Our target is the YbjN domain-containing protein from Arachnia propionica.

Here is its sequence: MTALTAEEFITWANRLAGLPWPMALEEFTAVAVKDFGWDLGNGGKHFIATFSGHVEFVMFSVNDRNEIDDVLFFIARGDPGERENILSLNDLFVAYVSAGTEAWGREVHKKLGKEQSATWKIRDGRILNLERSSKVILFTFYTPQGARYYE

And here is the minibinder we start from: MKLTREEAEKILRRLGLKPENVDFEKAQKAIKEYLKKAKNGKEKQIVKELKKFLFILAAEQGREEPPPFFFS

Folding the sequences together gives this model.
Amino acid sequence: MTALTAEEFITWANRLAGLPWPMALEEFTAVAVKDFGWDLGNGGKHFIATFSGHVEFVMFSVNDRNEIDDVLFFIARGDPGERENILSLNDLFVAYVSAGTEAWGREVHKKLGKEQSATWKIRDGRILNLERSSKVILFTFYTPQGARYYE
Amino acid sequence: MKLTREEAEKILRRLGLKPENVDFEKAQKAIKEYLKKAKNGKEKQIVKELKKFLFILAAEQGREEPPPFFFS
Repeated sequence: MTALTAEEFITWANRLAGLPWPMALEEFTAVAVKDFGWDLGNGGKHFIATFSGHVEFVMFSVNDRNEIDDVLFFIARGDPGERENILSLNDLFVAYVSAGTEAWGREVHKKLGKEQSATWKIRDGRILNLERSSKVILFTFYTPQGARYYE
Repeated sequence: MKLTREEAEKILRRLGLKPENVDFEKAQKAIKEYLKKAKNGKEKQIVKELKKFLFILAAEQGREEPPPFFFS
């Protein structure tokens, strides 16, 4: 299983949330490459980020003005076919939510059970979201503009 | 607009896809066609949510790399 620690998750979430949104794709790309050390993926359609000795694809979307609406990547992955990973992903999700609540306050939405999610609304319309499936935990950051249609 | 998993699966089936075993090349074509028909910000947000759901499904189904259509 590959996963960020809860501390690493909070650090990356805060780095993204702290940027001067709105940002054009080119502006964000410069920060991602120079400051985050991410590589621009093939065709400019994703980044490749290195997290504590493992890599993840970083996906994003843009609006009609070529400004970033969201940035998303997996913060945890279970190994294929491992039952122990399912239990570990549940424990990680609980730890991530606990850390998020400490950092950003009570989540505005939380779903528990087989498919889990948690959402925080933070300053100036920015949204942080976690979604857990049986195999992954996905972190999504929504810029103020990208959050416009969230609800 | 946030989609539930059930809502996202319903849309994928309407597009001719099987959520339990997605053909991601077919999904790419279907998402492109859906986006061409999207007339407003709400409909474009649905496309973004479907792409996110497909990103999760790809990982669940053992793909290590995301399909290219996730960009924009």

Every structure and binding effect we discuss is predicted by computation, not measured in a laboratory.

The first mutant changes the binder's Arg5 to Tyr, Lys52 to Trp, Glu60 to Arg and Phe70 to Ile, and it is predicted to bind far less strongly than the starting design, our baseline. Lys52 lies against the target's Leu72 and Leu138, forms a salt bridge with Glu131 and hydrogen bonds to Tyr142. Tryptophan keeps Leu72 but loses the polar links, while Tyr5 gives up a salt bridge to target Glu115. Lost charge pairing is a plausible cause, though we cannot separate the mutations.

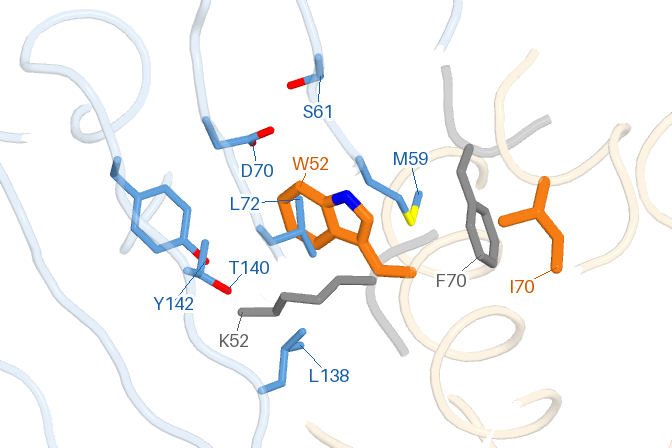
Lys52 to Trp and Phe70 to Ile, with old side chains gray, new ones orange, and target residues, including Met59, Leu72 and Tyr142, blue. The close-ups each come from a single predicted structure, whose polar contacts are dashed; the discussion ignores those that don't recur across predictions.

When we introduce Lys2 to Asn, Lys42 to Trp, Glu60 to Tyr and Phe71 to Leu into the baseline, predicted binding declines sharply. Position 2 loses its hydrogen bonding to target Tyr150, and position 71 comes away from target Lys45. Tyr60 still bonds to target Ser133, but offers no negative charge beside Lys135. Any of these could contribute.

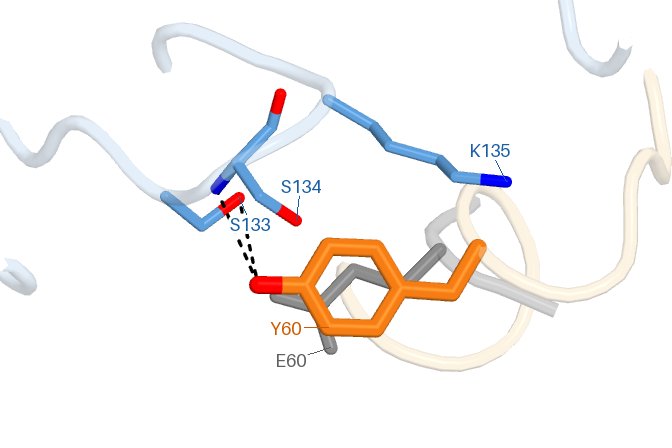
Glu60 to Tyr beside the target's Ser133, Ser134 and Lys135.

Now compare Lys48 to Phe with the baseline: the prediction is about equivalent. The lysine touches target Ser61 and pairs with Asp69, whereas the ring rests against Asp70 and Tyr142. The new packing may offset the lost salt bridge and some contact lost at the binder's N terminus.

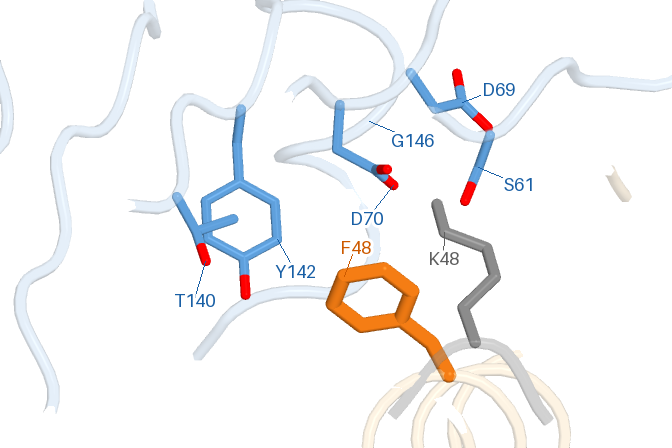
Lys48 to Phe among the target's Ser61, Asp69, Asp70 and Tyr142.

In the Glu65 to Gln mutant, the modelled hold on the target is about as strong as in the baseline. This loop residue leans on target Phe57, and glutamine only grazes it, suggesting that neither the contact nor the charge matters much.

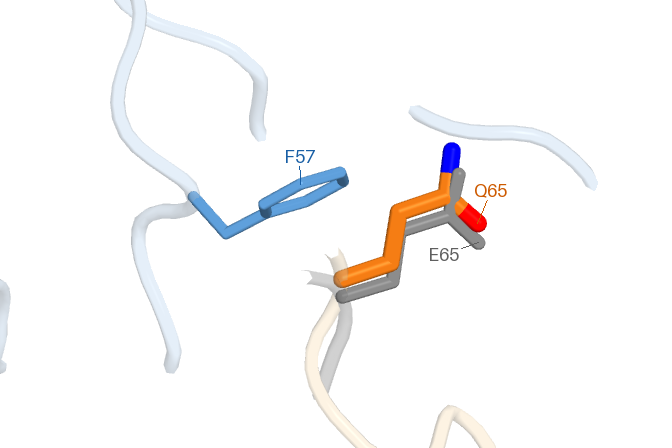
Glu65 to Gln next to the target's Phe57.

With Lys42 to Arg, Lys44 to Glu, Pro68 to Phe and Phe70 to Tyr, the binder is expected to bind much as before. Phe68 reaches the target's His46, Phe57 and Met59, where proline had no lasting contact, but position 44 loses its salt bridge to target Asp64, and Tyr70 trades Met59 for Lys45. Gains and losses may cancel.

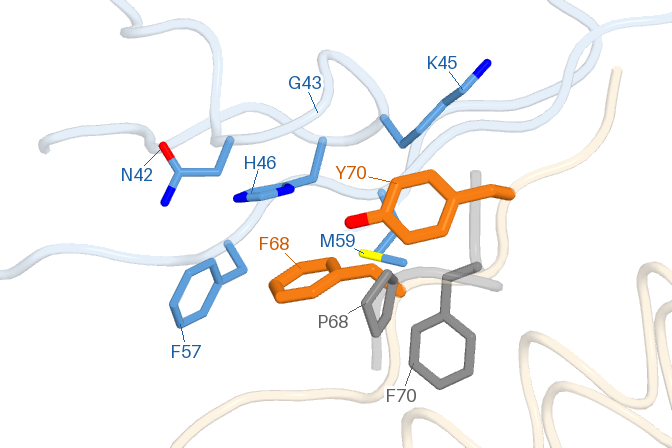
Phe70 to Tyr and Pro68 to Phe near target Lys45, His46, Phe57 and Met59, with the old binder overlaid on the new pose.

The mutant combining Lys42 to Met, Lys52 to Gln, Pro66 to Ser and Phe70 to Tyr is predicted to bind less strongly. Gln52 preserves the hydrogen bond to target Tyr142, but a neutral amide cannot form the salt bridge with Glu131, and contact with Leu138 goes too. Ser66 also gives up most of proline's packing against target Phe57 and Met59.

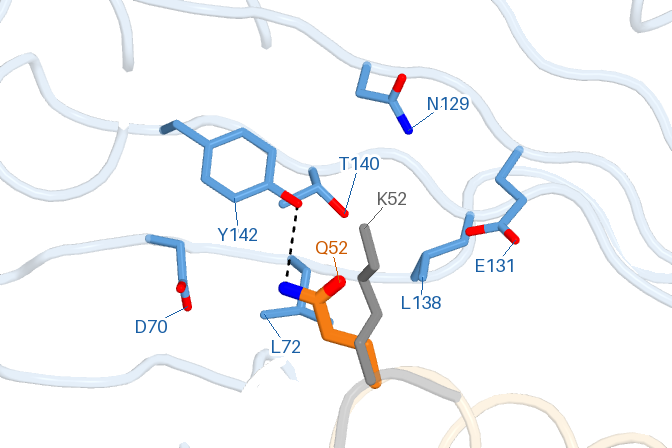
Lys52 to Gln facing the target's Leu72, Glu131, Leu138 and Tyr142.

When Gln45 to Val, Glu64 to Gln, Glu65 to Asp and Ser72 to Glu go into the baseline, computed binding holds about steady. Val45 still sits against target Tyr149, and Asp65 against target Phe57, while positions 64 and 72 only brush the surface either way.

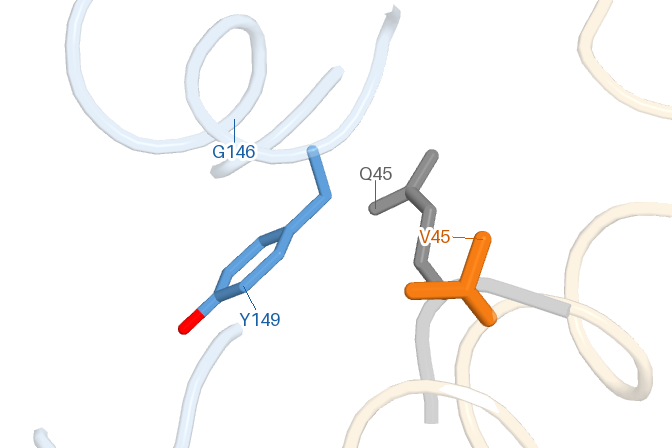
Gln45 to Val beside the target's Gly146 and Tyr149.

Set Lys2 to Phe against the baseline, which is still our starting design, and the prediction is better. The lysine both touches and hydrogen bonds to target Tyr150. Phenylalanine drops the hydrogen bonding and nestles against Tyr142 as well as Tyr150, so an aromatic ring seems to suit these tyrosines. This mutation comes alone, so we can credit it, and we carry it forward in a new baseline.

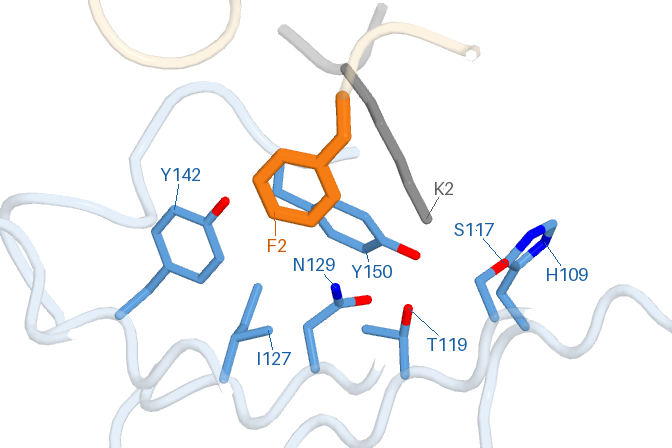
Lys2 to Phe among the target's Thr119, Ile127, Tyr142 and Tyr150.

In the Phe71 to Ser mutant, predicted binding is about as strong as in that new baseline. The ring lies against target His46, and serine touches Lys45 instead. Apparently this tail position can do without a large hydrophobic group.

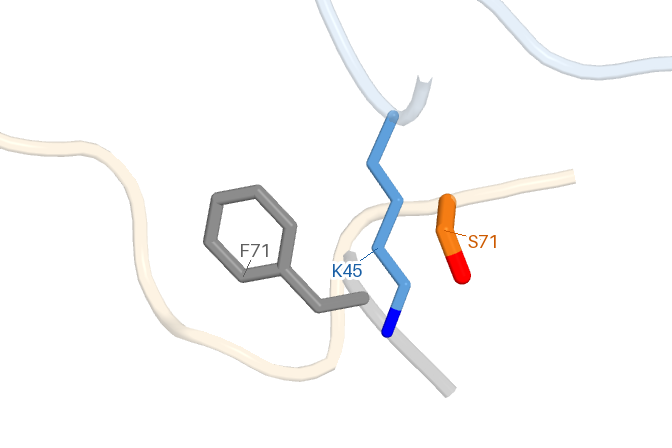
Phe71 to Ser near target Lys45, with the old binder overlaid on the new pose.

Take Gly41 to Asn, Phe55 to Ile, Ala59 to Val and Phe71 to Tyr, and the binder is now expected to bind less readily. From the third helix, Phe55 spans a hydrophobic patch on the target's strands: Met59, Leu72, Phe74 and Leu138. The smaller isoleucine no longer reaches the leucines, whereas Val59 keeps alanine's partners. Poorer coverage of the patch is a likely explanation, though it is not isolated here.

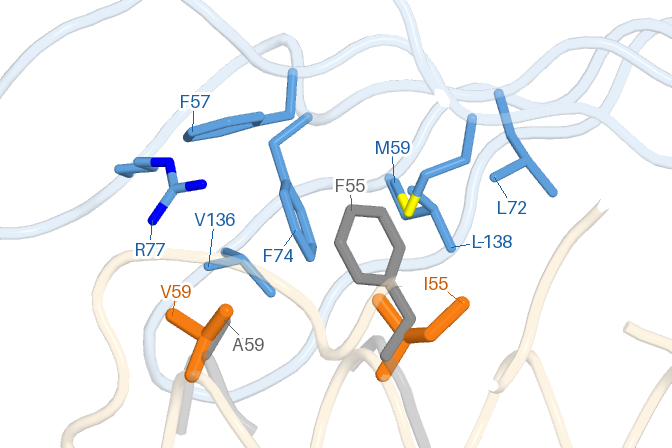
Phe55 to Ile and Ala59 to Val over the target's Met59, Leu72, Phe74, Val136 and Leu138.

The mutant with Gly41 to Ala, Lys44 to Arg, Glu49 to Arg and Phe70 to Trp is predicted to bind less strongly. Arg49 gains a salt bridge to target Glu131, and Trp70 reaches target Leu72. But the binder's Lys52 already uses both, and it now loses Leu72, so the newcomers may be competing with it. Position 44 also lets go of target Asp64, and position 49 of target Tyr142.

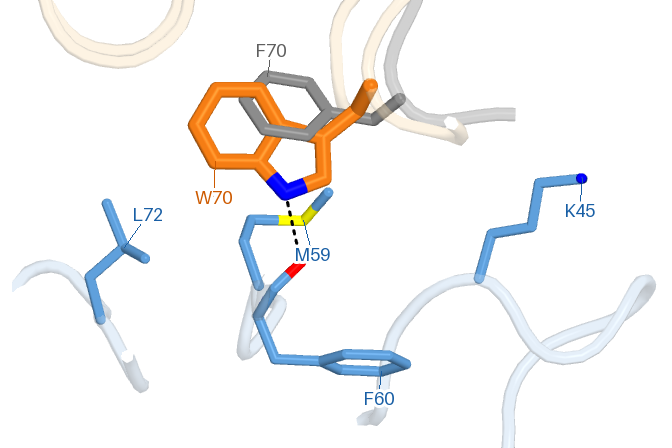
Phe70 to Trp beside the target's Lys45, Met59, Phe60 and Leu72.

When we introduce Lys48 to His, Ile56 to Glu, Ala59 to Leu and Glu60 to Ala, predicted binding falls steeply. This binder cannot be placed reliably on the target, so we have no new contacts to read. In the baseline, Ile56 touches target Glu131 and Leu138, and a glutamate could sit poorly between an acid and a hydrophobic group, but that is conjecture.

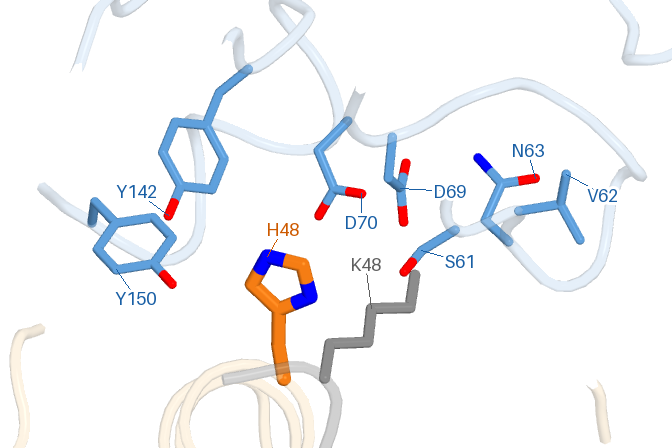
Lys48 to His, in an uncertain placement, with the target's Ser61, Val62 and Asp69.

Next we weigh Met1 to Pro, Arg5 to Asn, Lys52 to Glu and Pro66 to Ala against the baseline, and the prediction is far worse. The binder adopts a different pose, without the salt bridges from positions 5 and 52 to target Glu115 and Glu131. Reversing the charge that faces Glu131 could well help displace it.

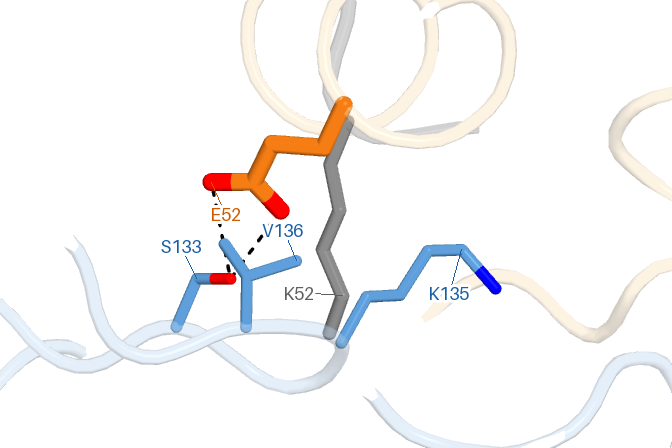
Lys52 to Glu near target Ser133, Lys135 and Val136, with the old binder overlaid on the new pose.

In the mutant with Ala8 to Arg, Gln28 to Ala, Gly41 to Asn and Lys48 to Met, the modelled hold on the target is stronger than in the baseline. Arg8 forms a salt bridge with target Glu131, where alanine had no stable partner. Met48 gives up lysine's pairing with target Asp69 and fits its flexible, nonpolar chain against Asp70, Tyr142, Tyr149 and Tyr150. Asn41 settles on target Tyr149, and Ala28 stays out of the interface. Arg8 and Met48 look the likeliest contributors, but neither is tested alone. All four mutations join Phe2 in the baseline.

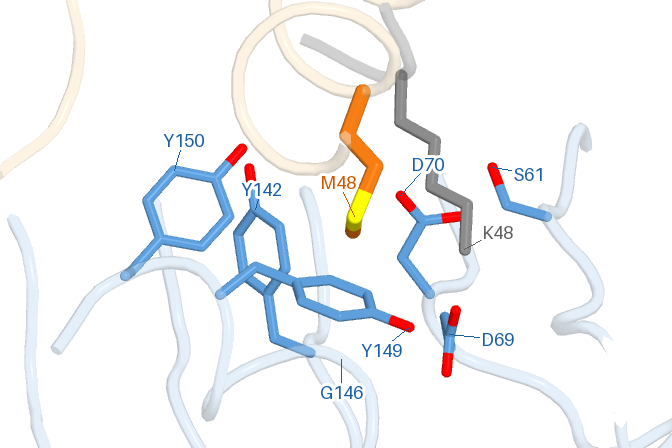
Lys48 to Met among the target's Asp69, Asp70, Tyr142, Tyr149 and Tyr150.

Add Ser72 to Asn, and the binder is expected to bind as before. Either residue only skims target Lys45. The neighbouring Phe70 and Phe71 slip off target Met59 and His46 at no clear cost, hinting that the end of the tail contributes little.

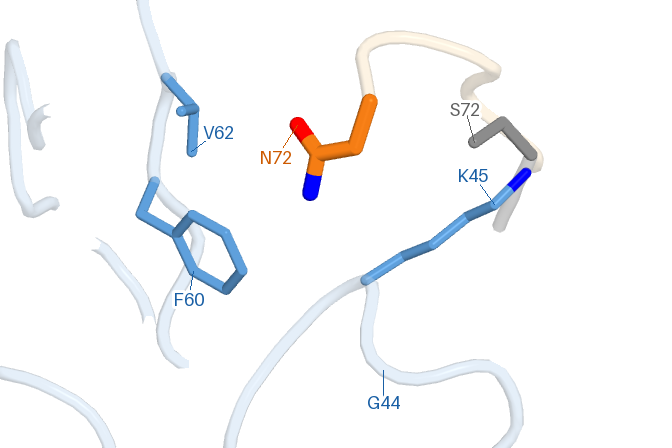
Ser72 to Asn near target Lys45 and Val62, with the old binder overlaid on the new pose.

The Met1 to Gly mutant is predicted to bind less strongly. Met1 hardly reaches target Tyr150, so its own contacts do not explain this. Next door, however, Phe2 loses its packing against target Thr119 and Tyr142. Perhaps glycine loosens the terminus that holds the ring in place.

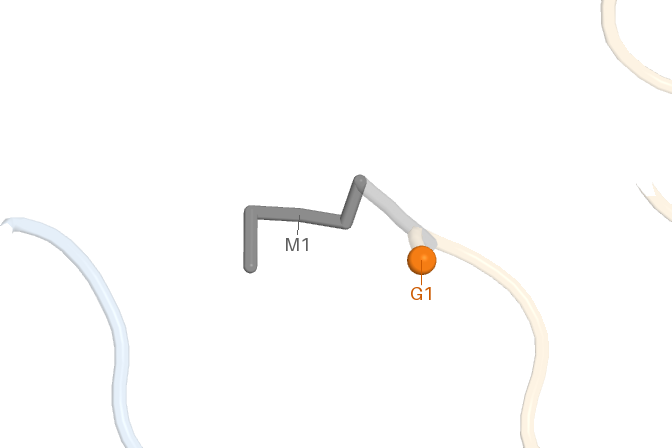
Met1 to Gly, with the old binder overlaid on the new pose and no target residue near enough to draw.

When Lys51 to Ile, Lys52 to Arg, Glu60 to Ser and Glu64 to Asp enter the baseline, computed binding declines. Arg52 keeps the polar links to target Glu131 and Tyr142 but leaves Leu72, and the short Ser60 loses target Ser133. Positions 51 and 64 have little contact to lose. So shape may matter at 52, or reach and charge at 60, or both.

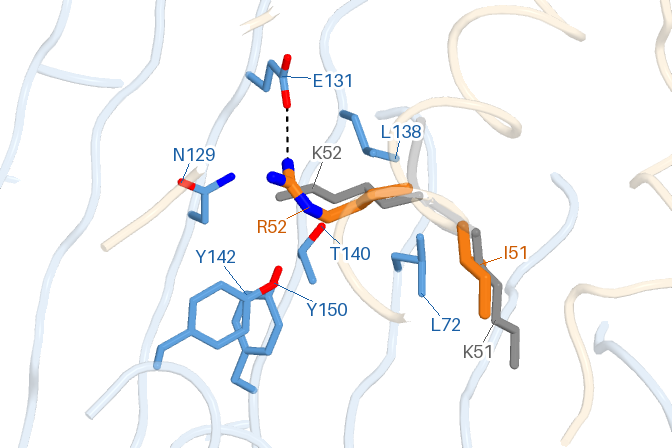
Lys52 to Arg and Lys51 to Ile with the target's Leu72, Glu131, Leu138, Thr140 and Tyr142.

For Gln45 to Ser versus the baseline, the prediction is about level. Serine stays against target Tyr149 and Tyr150, as glutamine does. Together with the earlier valine, this suggests a tolerant position.

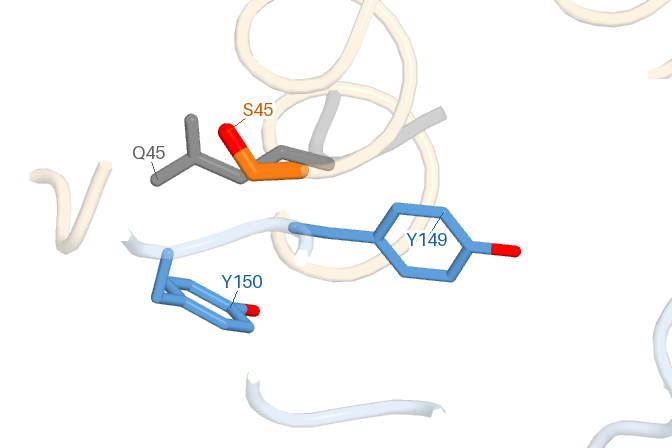
Gln45 to Ser beside the target's Tyr149 and Tyr150.

In the mutant with Arg5 to Glu, Lys44 to His, Glu49 to Gln and Phe71 to His, predicted binding is weaker than in the baseline. Glu5 turns from target Glu115 to Lys114, although the binder's Arg8 picks up Glu115. Gln49 loses the hydrogen bond to target Tyr150, and Phe2 leaves target Thr119, Tyr142 and Tyr150 for Lys111. The histidines make new contacts, but these seem not to compensate.

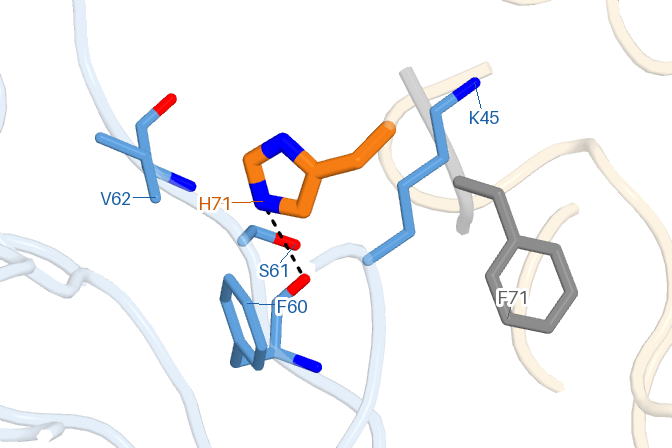
Phe71 to His near target Lys45, Phe60, Ser61 and Val62, with the old binder overlaid on the new pose.

Our best design therefore carries Lys2 to Phe, Ala8 to Arg, Gln28 to Ala, Gly41 to Asn and Lys48 to Met. It is predicted to bind far better than the starting design, and its interface is modelled with confidence.

Here is its sequence: MFLTREEREKILRRLGLKPENVDFEKAAKAIKEYLKKAKNNKEKQIVMELKKFLFILAAEQGREEPPPFFFS

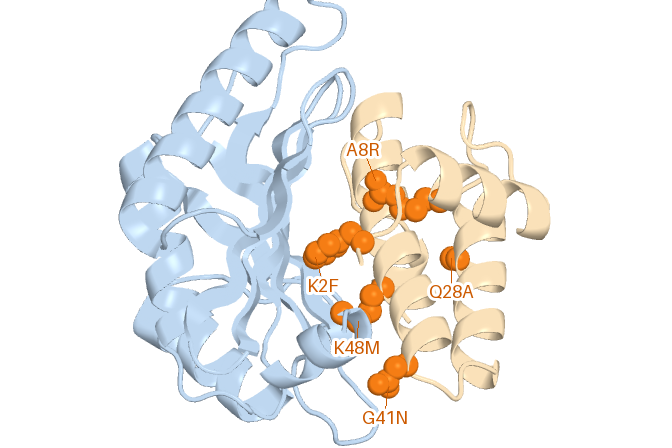
The final complex, with the target pale blue, the binder pale orange, and side chains that differ from the start as orange spheres.

So what does this target want from a binder? The predictions favor nonpolar packing in two places. Around the target's Tyr142, Tyr149 and Tyr150, they favor an aromatic ring at binder position 2, the only gain shown in isolation, with Met1 kept beside it and probably methionine at 48. Over the target's Met59, Leu72, Phe74 and Leu138, they favor the broad ring of the binder's Phe55, with Ile56, Ala59 and Pro66 around it.

They also favor positive side chains at binder positions 5, 8 and 52, facing target Glu115 and Glu131, and glutamate at 60, by target Ser133 and Lys135. Every mutant that replaces Arg5, Lys52 or Glu60 fares worse, although each carries other mutations too. Binder positions 45, 65, 71 and 72 accept the single substitutions tried, with no clear gain.

Finally, the predictions argue against removing or reversing those charges, shrinking Phe55, or unseating Phe2. And extra contacts from the binder's tail are no substitute, since none of the mutants that alter the tail improves predicted binding.